# Nanobody designs against Pcc1

The target is transcription factor Pcc1 from Candidatus Bathyarchaeota.

Target sequence: MRKKFLVDAKVSMDIGSKIKAEKIVEALRLEAKSMSTLRFKVLLRRKGRKILIIFKSSDLSALRSSINSFCRWVNMLRNVLDTLG

Starting nanobody, numbered sequentially along the chain: QVQLQESGGGSVQAGGSLKLSCAASGRTFSSYDIGWFRQAPGQDREFVATISGSGIEIYADSVKGRFTISRDNAKNTGYLQMNSLKPEDTAVYYCAATRRRYGIKAEEYDYWGQGTQVTVSS

A model of the two together, with the target as the first chain:
């Protein structure tokens, strides 16, 4: 049934540290998997010191909500990791 | 108010590349999402890509992997790099701007350029 999504959204976030980026990707990997549905996929990758989040969606409301949620979660985790040093 | 002017259109053979520019006037460029739409003769205006002020990129499925949207807020300019062009990419390409977030529909965009023609021959 699911052959095509309407849009791809791409978020690139510079974490500034490969180690911190790895920790954030690992911390959110299961959340990304659990949010994926027939109409919505989230792919989460590290490239160097950056995190790349790709959203594939046929549901614009879910897309906007998910972009906002993931960006908030990445920023929260980055702040925690920066505080712990 | 923002005024938009596209440039960089032209003719190219299939498989070729073009880079479109969208020059904006106004000091609040970074607060706008910048979108690209296209319209072929006899067709409705079609969403191509949008980039938010913070750099979030959204692409129509038909252009993902071939087109790259970008912006330079210091130059008040948006860009659309179009690679691996196909004859079905032939259209007038419009740059558009909005303060709404993540718009993929033409009615979500408040300001429009005059368009630039892109022609891809086989």
């Amino acid at each position: 049934m699911r052959k095509k999504f309407l849009v791809d959204a791409k978020v690139s976030m510079d974490i500034g540290s490969k180690i911190k980026a790895e920790k954030i990707v690992e911390a959110l990997r299961l959340e990304a998997k659990s949010m994926s549905t027939l109409r919505f996929k989230v792919l989460l990758r590290r490239k160097g010191r950056k995190i790349l989040i790709i959203f594939k969606s046929s549901d614009l409301s879910a897309l906007r909500s998910s972009i906002n949620s993931f960006c908030r979660w990445v920023n929260m985790l980055r702040n925690v990791l920066d505080t712990l040093g | 108010q923002v005024q938009l002017q596209e440039s960089g259109g032209g003719s190219v053979q299939a498989g070729g590349s073009l880079k479109l520019s969208c020059a904006a006037s106004g000091r609040t460029f970074s607060s706008y999402d910048i979108g690209w739409f296209r319209q072929a003769p006899g067709q409705d205006r079609e969403f191509v890509a949008t980039i938010s002020g913070s750099g979030i990129e959204i692409y129509a499925d038909s252009v993902k992997g071939r087109f790259t949207i970008s912006r330079d807020n210091a130059k008040n300019t948006g860009y659309l790099q179009m690679n691996s062009l196909k004859p079905e990419d032939t259209a007038v390409y419009y740059c558009a701007a909005t303060r709404r977030r993540y718009g993929i529909k033409a009615e979500e965009y408040d300001y429009w350029g005059q368009g630039t023609q892109v022609t891809v021959s086989s």

All structures here were predicted, and every judgment about binding was computed from their interfaces, not measured.

## CDR3 and CDR2 at the target's helix and strand

Trial 1 made the edit p.Tyr102Asn in the nanobody's CDR3. Tyr102 lay against Arg64 and Ile67 on a target helix, with a backbone hydrogen bond to Arg64 and another hydrogen bond to target Asn68. The variant came out behind the baseline, then the starting design, in the prediction. Asparagine kept only the backbone bond, probably because a short amide cannot cover the helix as a ring does.

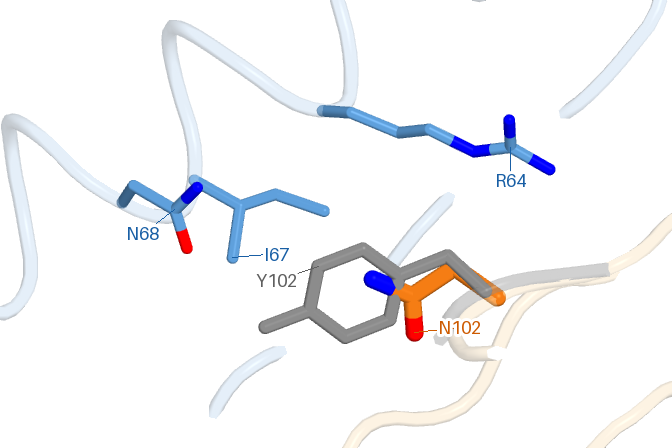
The p.Tyr102Asn edit beside target Arg64, Ile67 and Asn68, with the old side chain gray, the new one orange and target residues blue. These views use one predicted model apiece and draw its polar contacts as dashes; the description keeps to bonds found in a majority of the models.

Trial 2 tested p.Glu57Gly in CDR2. Glu57 paired backbone to backbone with Lys10 on a target strand, rested against it and formed a salt bridge with it. Predicted binding was far weaker, and no reliable bound arrangement emerged. Glycine removes both the charge and the side-chain contact, and its flexibility may also have loosened the backbone pairing.

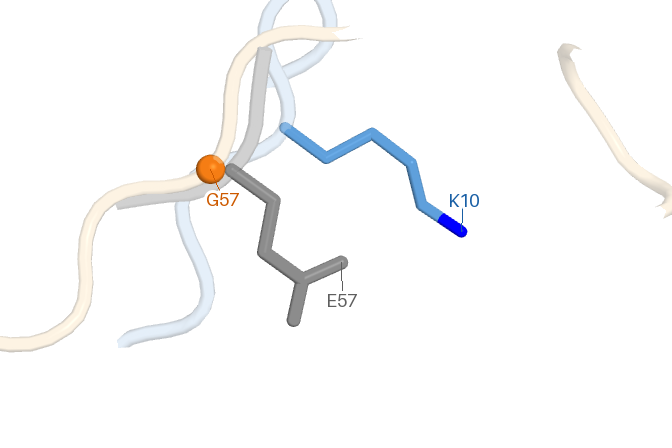
The p.Glu57Gly edit with target Lys10.

In trial 3, p.Ile58Lys replaced the next CDR2 residue, which sat against Val7 and Ala9 of the same target strand. This design fell far behind in the prediction and could not be placed with confidence. A charged amine would likely be costly to bury against those nonpolar side chains.

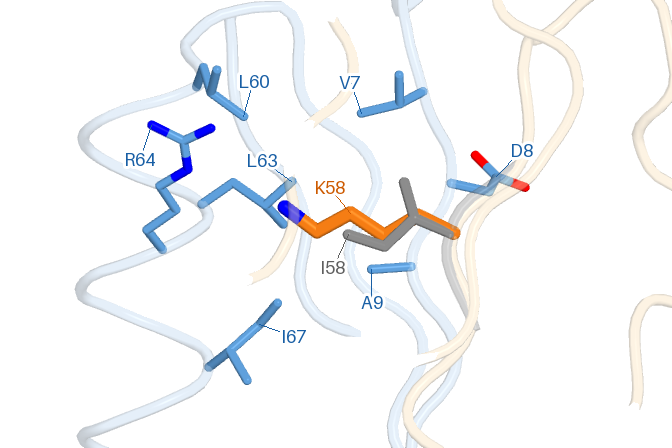
The p.Ile58Lys variant laid onto the earlier pose, among target Val7, Ala9, Leu60, Leu63, Arg64 and Ile67.

Trial 4 introduced p.Gly103Tyr in CDR3, where the glycine only grazed target Arg64. The variant was predicted to bind more tightly and became the baseline. Tyr103 packed against Arg64, plausibly because a broad ring suits arginine's flat guanidinium group and aliphatic stem. The gain came even though binder Glu57 lost its salt bridge to target Lys10 and binder Tyr102 lost its hydrogen bonds to target Arg64 and Asn68.

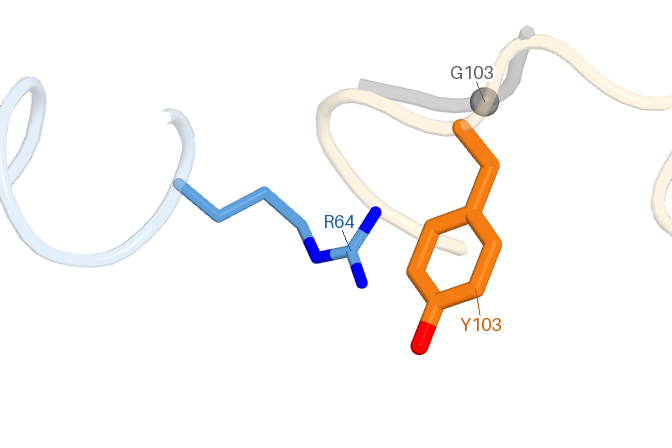
The p.Gly103Tyr edit with target Arg64.

## CDR2 along the target strand

Trial 5 tried p.Glu57Tyr. In the new baseline, Glu57 still paired with the backbone of target Lys10 and leaned on that residue. The prediction put the variant far behind, with no trustworthy pose. Bulk evidently did not replace glutamate, whose negative charge may have mattered near the lysine even without a modelled salt bridge.

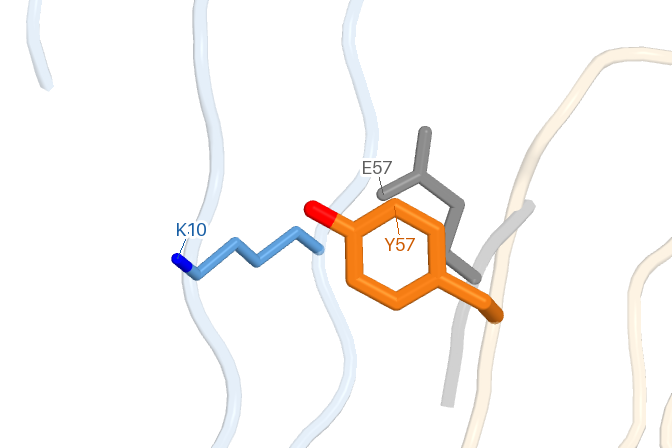
The p.Glu57Tyr edit with target Lys10.

Trial 6 combined p.Ile56Phe and p.Tyr59Phe. Ile56 touched target Val11 and Ile67, bridging strand and helix, while Tyr59 made a backbone hydrogen bond with target Asp8. Together the edits were predicted to bind much more weakly, and the complex was left uncertain. A ring at 56 may have crowded the site, or the hydroxyl at 59 may have supported the nanobody's own structure; neither edit was tested alone.

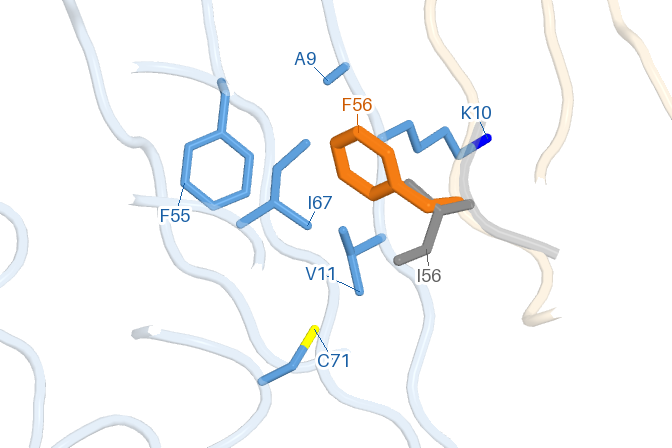
The p.Ile56Phe edit laid onto the earlier pose, near target Ala9, Val11, Phe55, Ile67 and Cys71.

Trial 7 shortened the side chain lying on target Val7 and Ala9 with p.Ile58Val. It came out far behind in the prediction. Valine still touched both residues, so the contacts do not explain so large a drop. Isoleucine's extra carbon may have filled the space more completely.

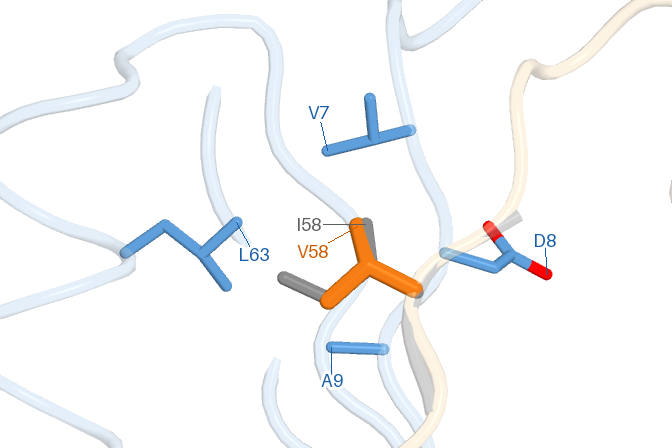
The p.Ile58Val edit with target Val7, Asp8, Ala9 and Leu63.

In trial 8, p.Ile58Thr altered the same contact with target Val7 and Ala9. Modelled binding was much weaker, this time without a dependable pose. Threonine is branched like isoleucine, but smaller and polar. Taken with lysine and valine, it suggested that this position needed both hydrophobicity and a close fit.

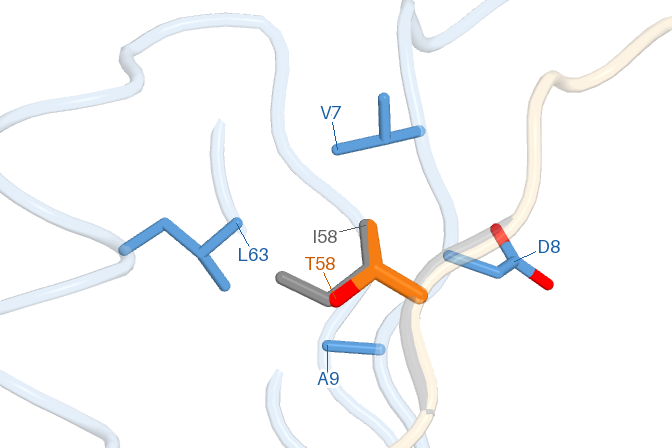
The p.Ile58Thr variant laid onto the earlier pose, beside target Val7, Asp8, Ala9 and Leu63.

Trial 9 reversed the charge of the residue paired with target Lys10, through p.Glu57Arg. The design trailed the baseline by a wide margin in the prediction and found no convincing placement. Repulsion from the lysine is plausible, but neutral glycine and tyrosine had also fared badly, so losing glutamate was the likelier common cause.

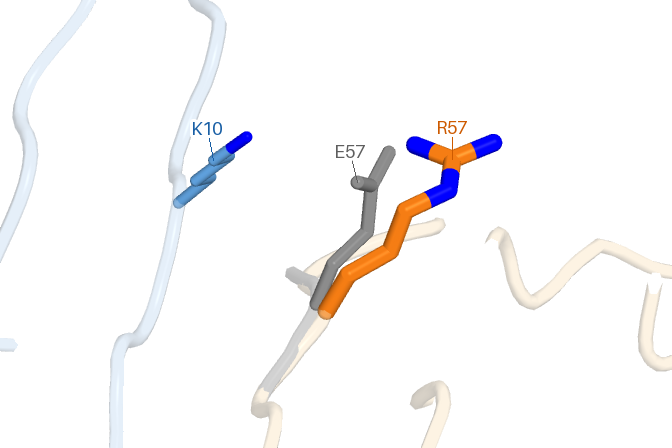
The p.Glu57Arg edit with target Lys10.

## CDR3 across the target helix

Trial 10 made p.Ile104Asp, at a residue that rested on target Leu60 in the baseline. The variant was predicted to bind far more weakly, and its position on the target was unresolved. Aspartate probably gave up a hydrophobic contact while forcing a carboxylate against a leucine that could not compensate for its charge.

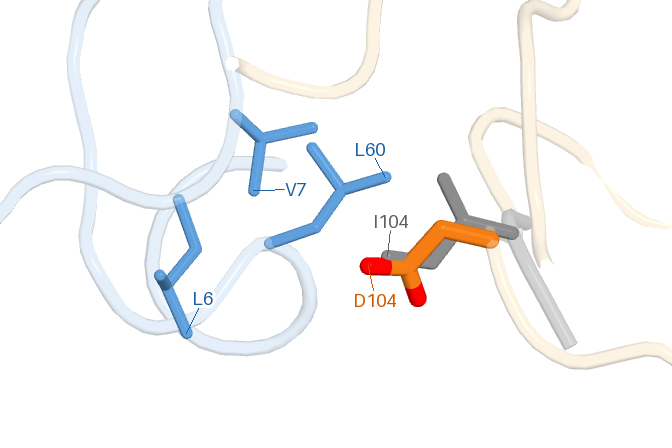
The p.Ile104Asp edit with target Leu6, Val7 and Leu60.

Trial 11 used p.Tyr102His to change the ring lying on target Arg64 and Ile67. In the prediction it finished far behind, with no credible bound structure. Histidine's smaller, more polar ring may have covered this surface poorly, although that hardly explains why asparagine had kept a pose in the starting design.

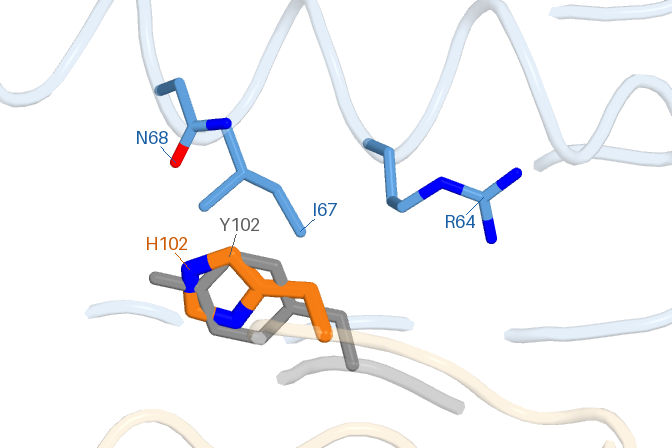
The p.Tyr102His edit with target Arg64, Ile67 and Asn68.

In trial 12, p.Tyr102Phe removed just the hydroxyl from that same ring on target Arg64 and Ile67. Predicted binding was weaker. Phe102 retained the packing on both residues and made a backbone hydrogen bond to Arg64, so the contacts leave the loss unexplained. Tyrosine's hydroxyl might have suited the polar surroundings near target Asn68, though the baseline showed no bond there.

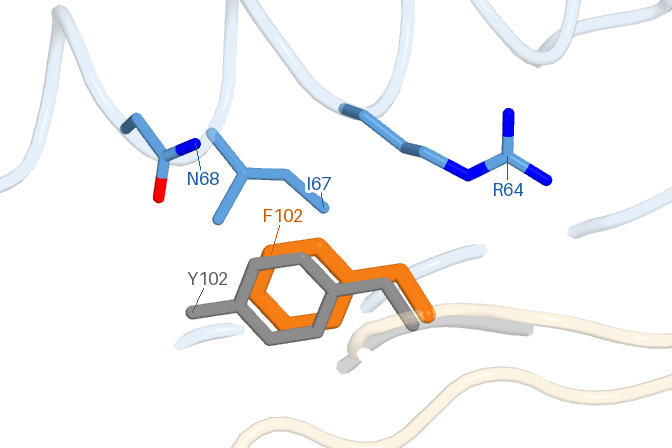
The p.Tyr102Phe edit with target Arg64, Ile67 and Asn68.

Trial 13 paired p.Tyr102Ser with p.Tyr103Arg. Both tyrosines lay on target Arg64, and Tyr102 also reached target Ile67. The pair came out far behind in the prediction, which gave no firm pose. Losing both rings and bringing a positive charge toward the target arginine could each have contributed, but their effects could not be separated.

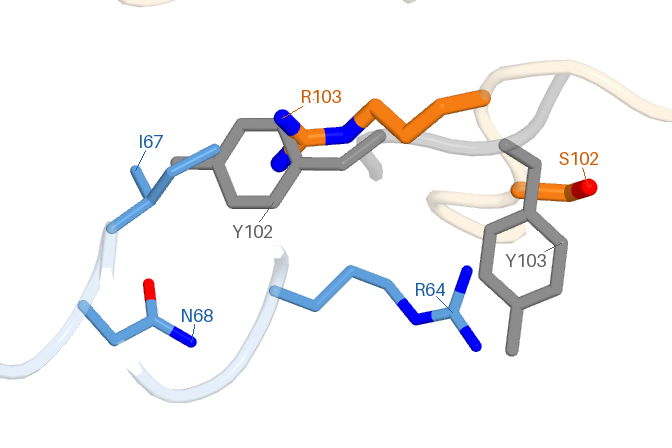
The p.Tyr102Ser and p.Tyr103Arg variant laid onto the earlier pose, with target Arg64, Ile67 and Asn68.

Trial 14 joined p.Tyr103Gly to p.Lys105Leu. Tyr103 covered target Arg64, whereas Lys105 had no consistent contact with the target. This design was predicted to bind much more weakly. Gly103 only brushed Arg64, and Leu105 scarcely reached target Leu60. Binder Tyr102 regained its backbone bond to Arg64 and binder Glu108 formed a salt bridge with that arginine, but these did not make up the difference. Losing the ring probably accounted for part of the drop, as trial 4 implied, and the leucine may have added to it.

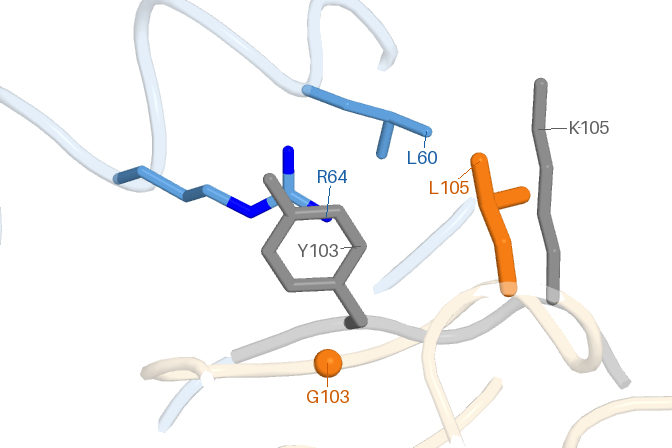
The p.Tyr103Gly and p.Lys105Leu edits with target Leu60 and Arg64.

## The contacts around target Ile67 and Arg64

Trial 15 combined p.Ile56Val in CDR2 with p.Glu108Asp in CDR3. Ile56 sat against target Val11 and Ile67, while Glu108 made no steady target contact in the baseline. The variant came out ahead in the prediction, and both edits were carried into the new baseline. Val56 touched the same target residues, and Asp108 likewise had no lasting partner on the target. The contacts therefore did not reveal the cause. A snugger fit at 56 or a subtle change in the CDR3 loop was possible, and neither edit could be credited alone.

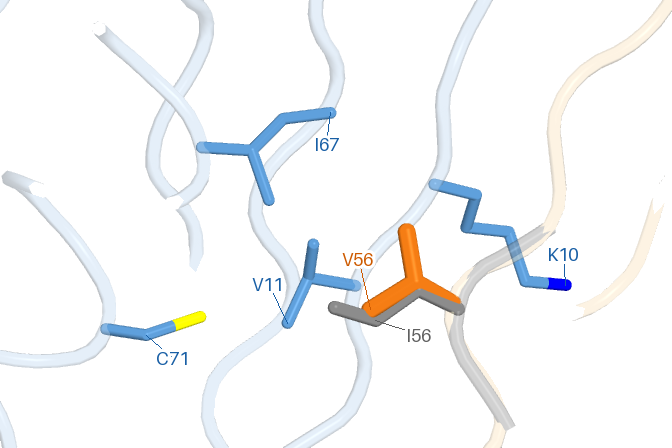
The p.Ile56Val edit with target Lys10, Val11, Ile67 and Cys71.

Trial 16 applied p.Val56Ile and p.Tyr102Phe. Val56 contacted target Val11 and Ile67, and Tyr102 contacted target Arg64 and Ile67. Binding was predicted to be far weaker, with no well-defined complex. Both edits changed neighbors of Ile67, so their effects may have compounded. Yet the same Ile56 and Phe102 had held a pose in trial 12, where the binder had Glu108, which cautions against a simple packing explanation.

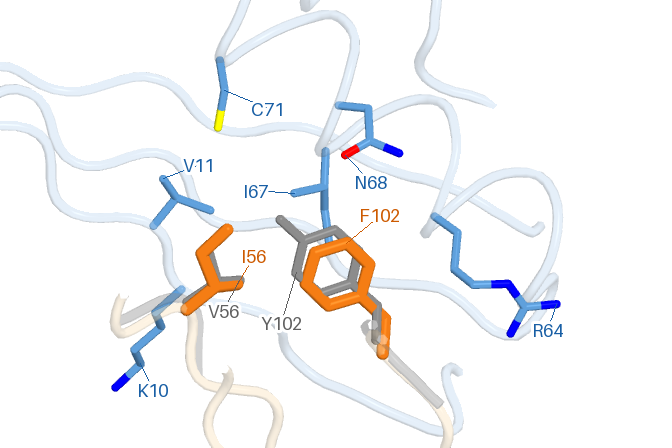
The p.Val56Ile and p.Tyr102Phe edits with target Val11, Arg64, Ile67, Asn68 and Cys71.

Trial 17 tested p.Tyr103Lys at the ring resting on target Arg64. The prediction placed it behind the baseline. Lys103 brought a positive charge close to the arginine in place of the packing, which probably outweighed a contact gained between binder framework Asp61 and target Phe5.

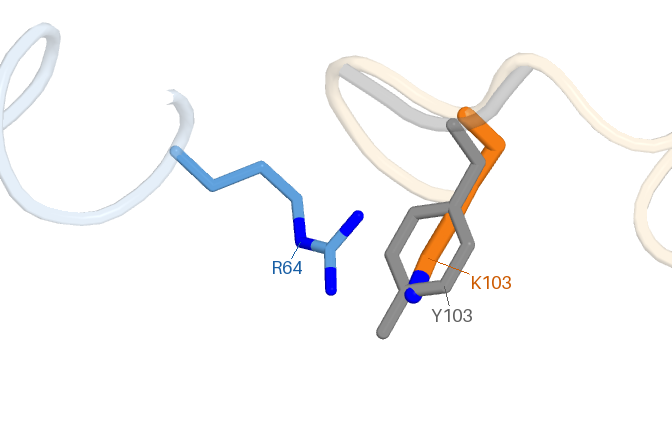
The p.Tyr103Lys edit with target Arg64.

In trial 18, p.Tyr103Val exchanged that ring on target Arg64 for a small hydrophobic side chain. The variant was predicted to bind more weakly. Valine made only glancing contact with the arginine, much as glycine had. Alongside the lysine result, this suggested that the position needed a broad, uncharged surface with enough reach.

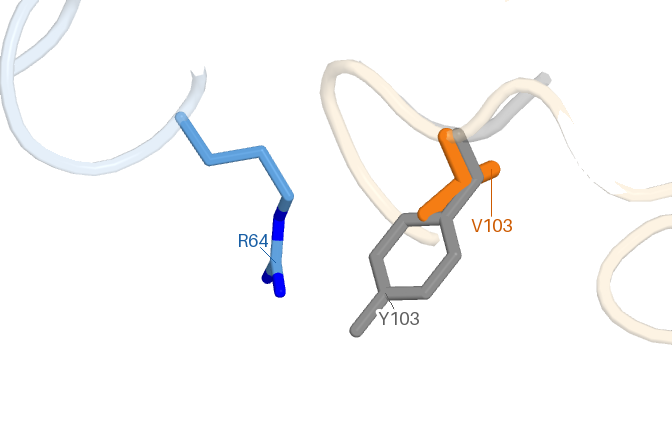
The p.Tyr103Val edit with target Arg64.

## What Pcc1 wants from a binder

The best design was the one from trial 15, carrying p.Ile56Val, p.Gly103Tyr and p.Glu108Asp. It was predicted to bind far more tightly than the starting nanobody, with a confidently modelled interface.

Final sequence: QVQLQESGGGSVQAGGSLKLSCAASGRTFSSYDIGWFRQAPGQDREFVATISGSGVEIYADSVKGRFTISRDNAKNTGYLQMNSLKPEDTAVYYCAATRRRYYIKAEDYDYWGQGTQVTVSS

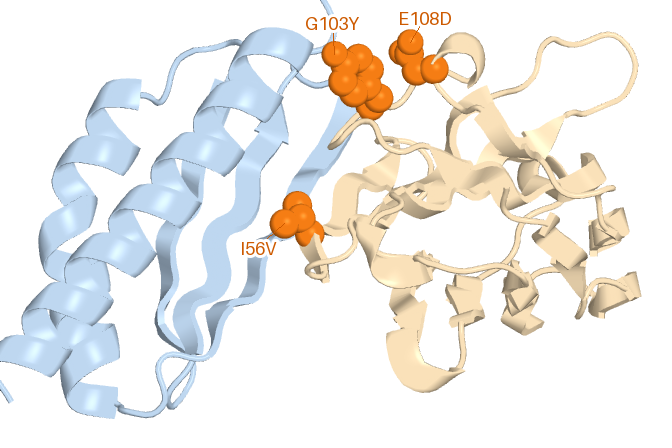
The whole final complex, with the target pale blue, the binder pale orange and side chains that differ from the start shown as orange spheres.

Along the target strand, the predictions favored a backbone pairing in which binder Glu57, Tyr59 and Asp61 bonded to target Lys10, Asp8 and Leu6, respectively. The framework also contributed, with Phe47 on target Val7 and Lys64 salt-bridged to target Asp8. Binder Asp61 and Lys64 lay near like charges, target Asp8 and Lys56 respectively, but no framework position was varied.

The favored CDR2 side chains were glutamate at 57 beside target Lys10, isoleucine at 58 on target Val7 and Ala9, and a compact aliphatic residue at 56 between target Val11 and Ile67. Valine at 56 came out ahead only in company with Asp108. On the helix, the predictions favored tyrosine at 102 over target Arg64 and Ile67, another tyrosine at 103 on Arg64, and hydrophobic isoleucine at 104 on target Leu60.

They argued against replacing binder Glu57, shrinking Ile58, putting charge at 58 or 104, and setting a small or positive side chain at 103. Even conservative changes at 58 and 102 cost predicted affinity. Across these designs, close side-chain coverage of the target appeared to matter more than added hydrogen bonds or salt bridges.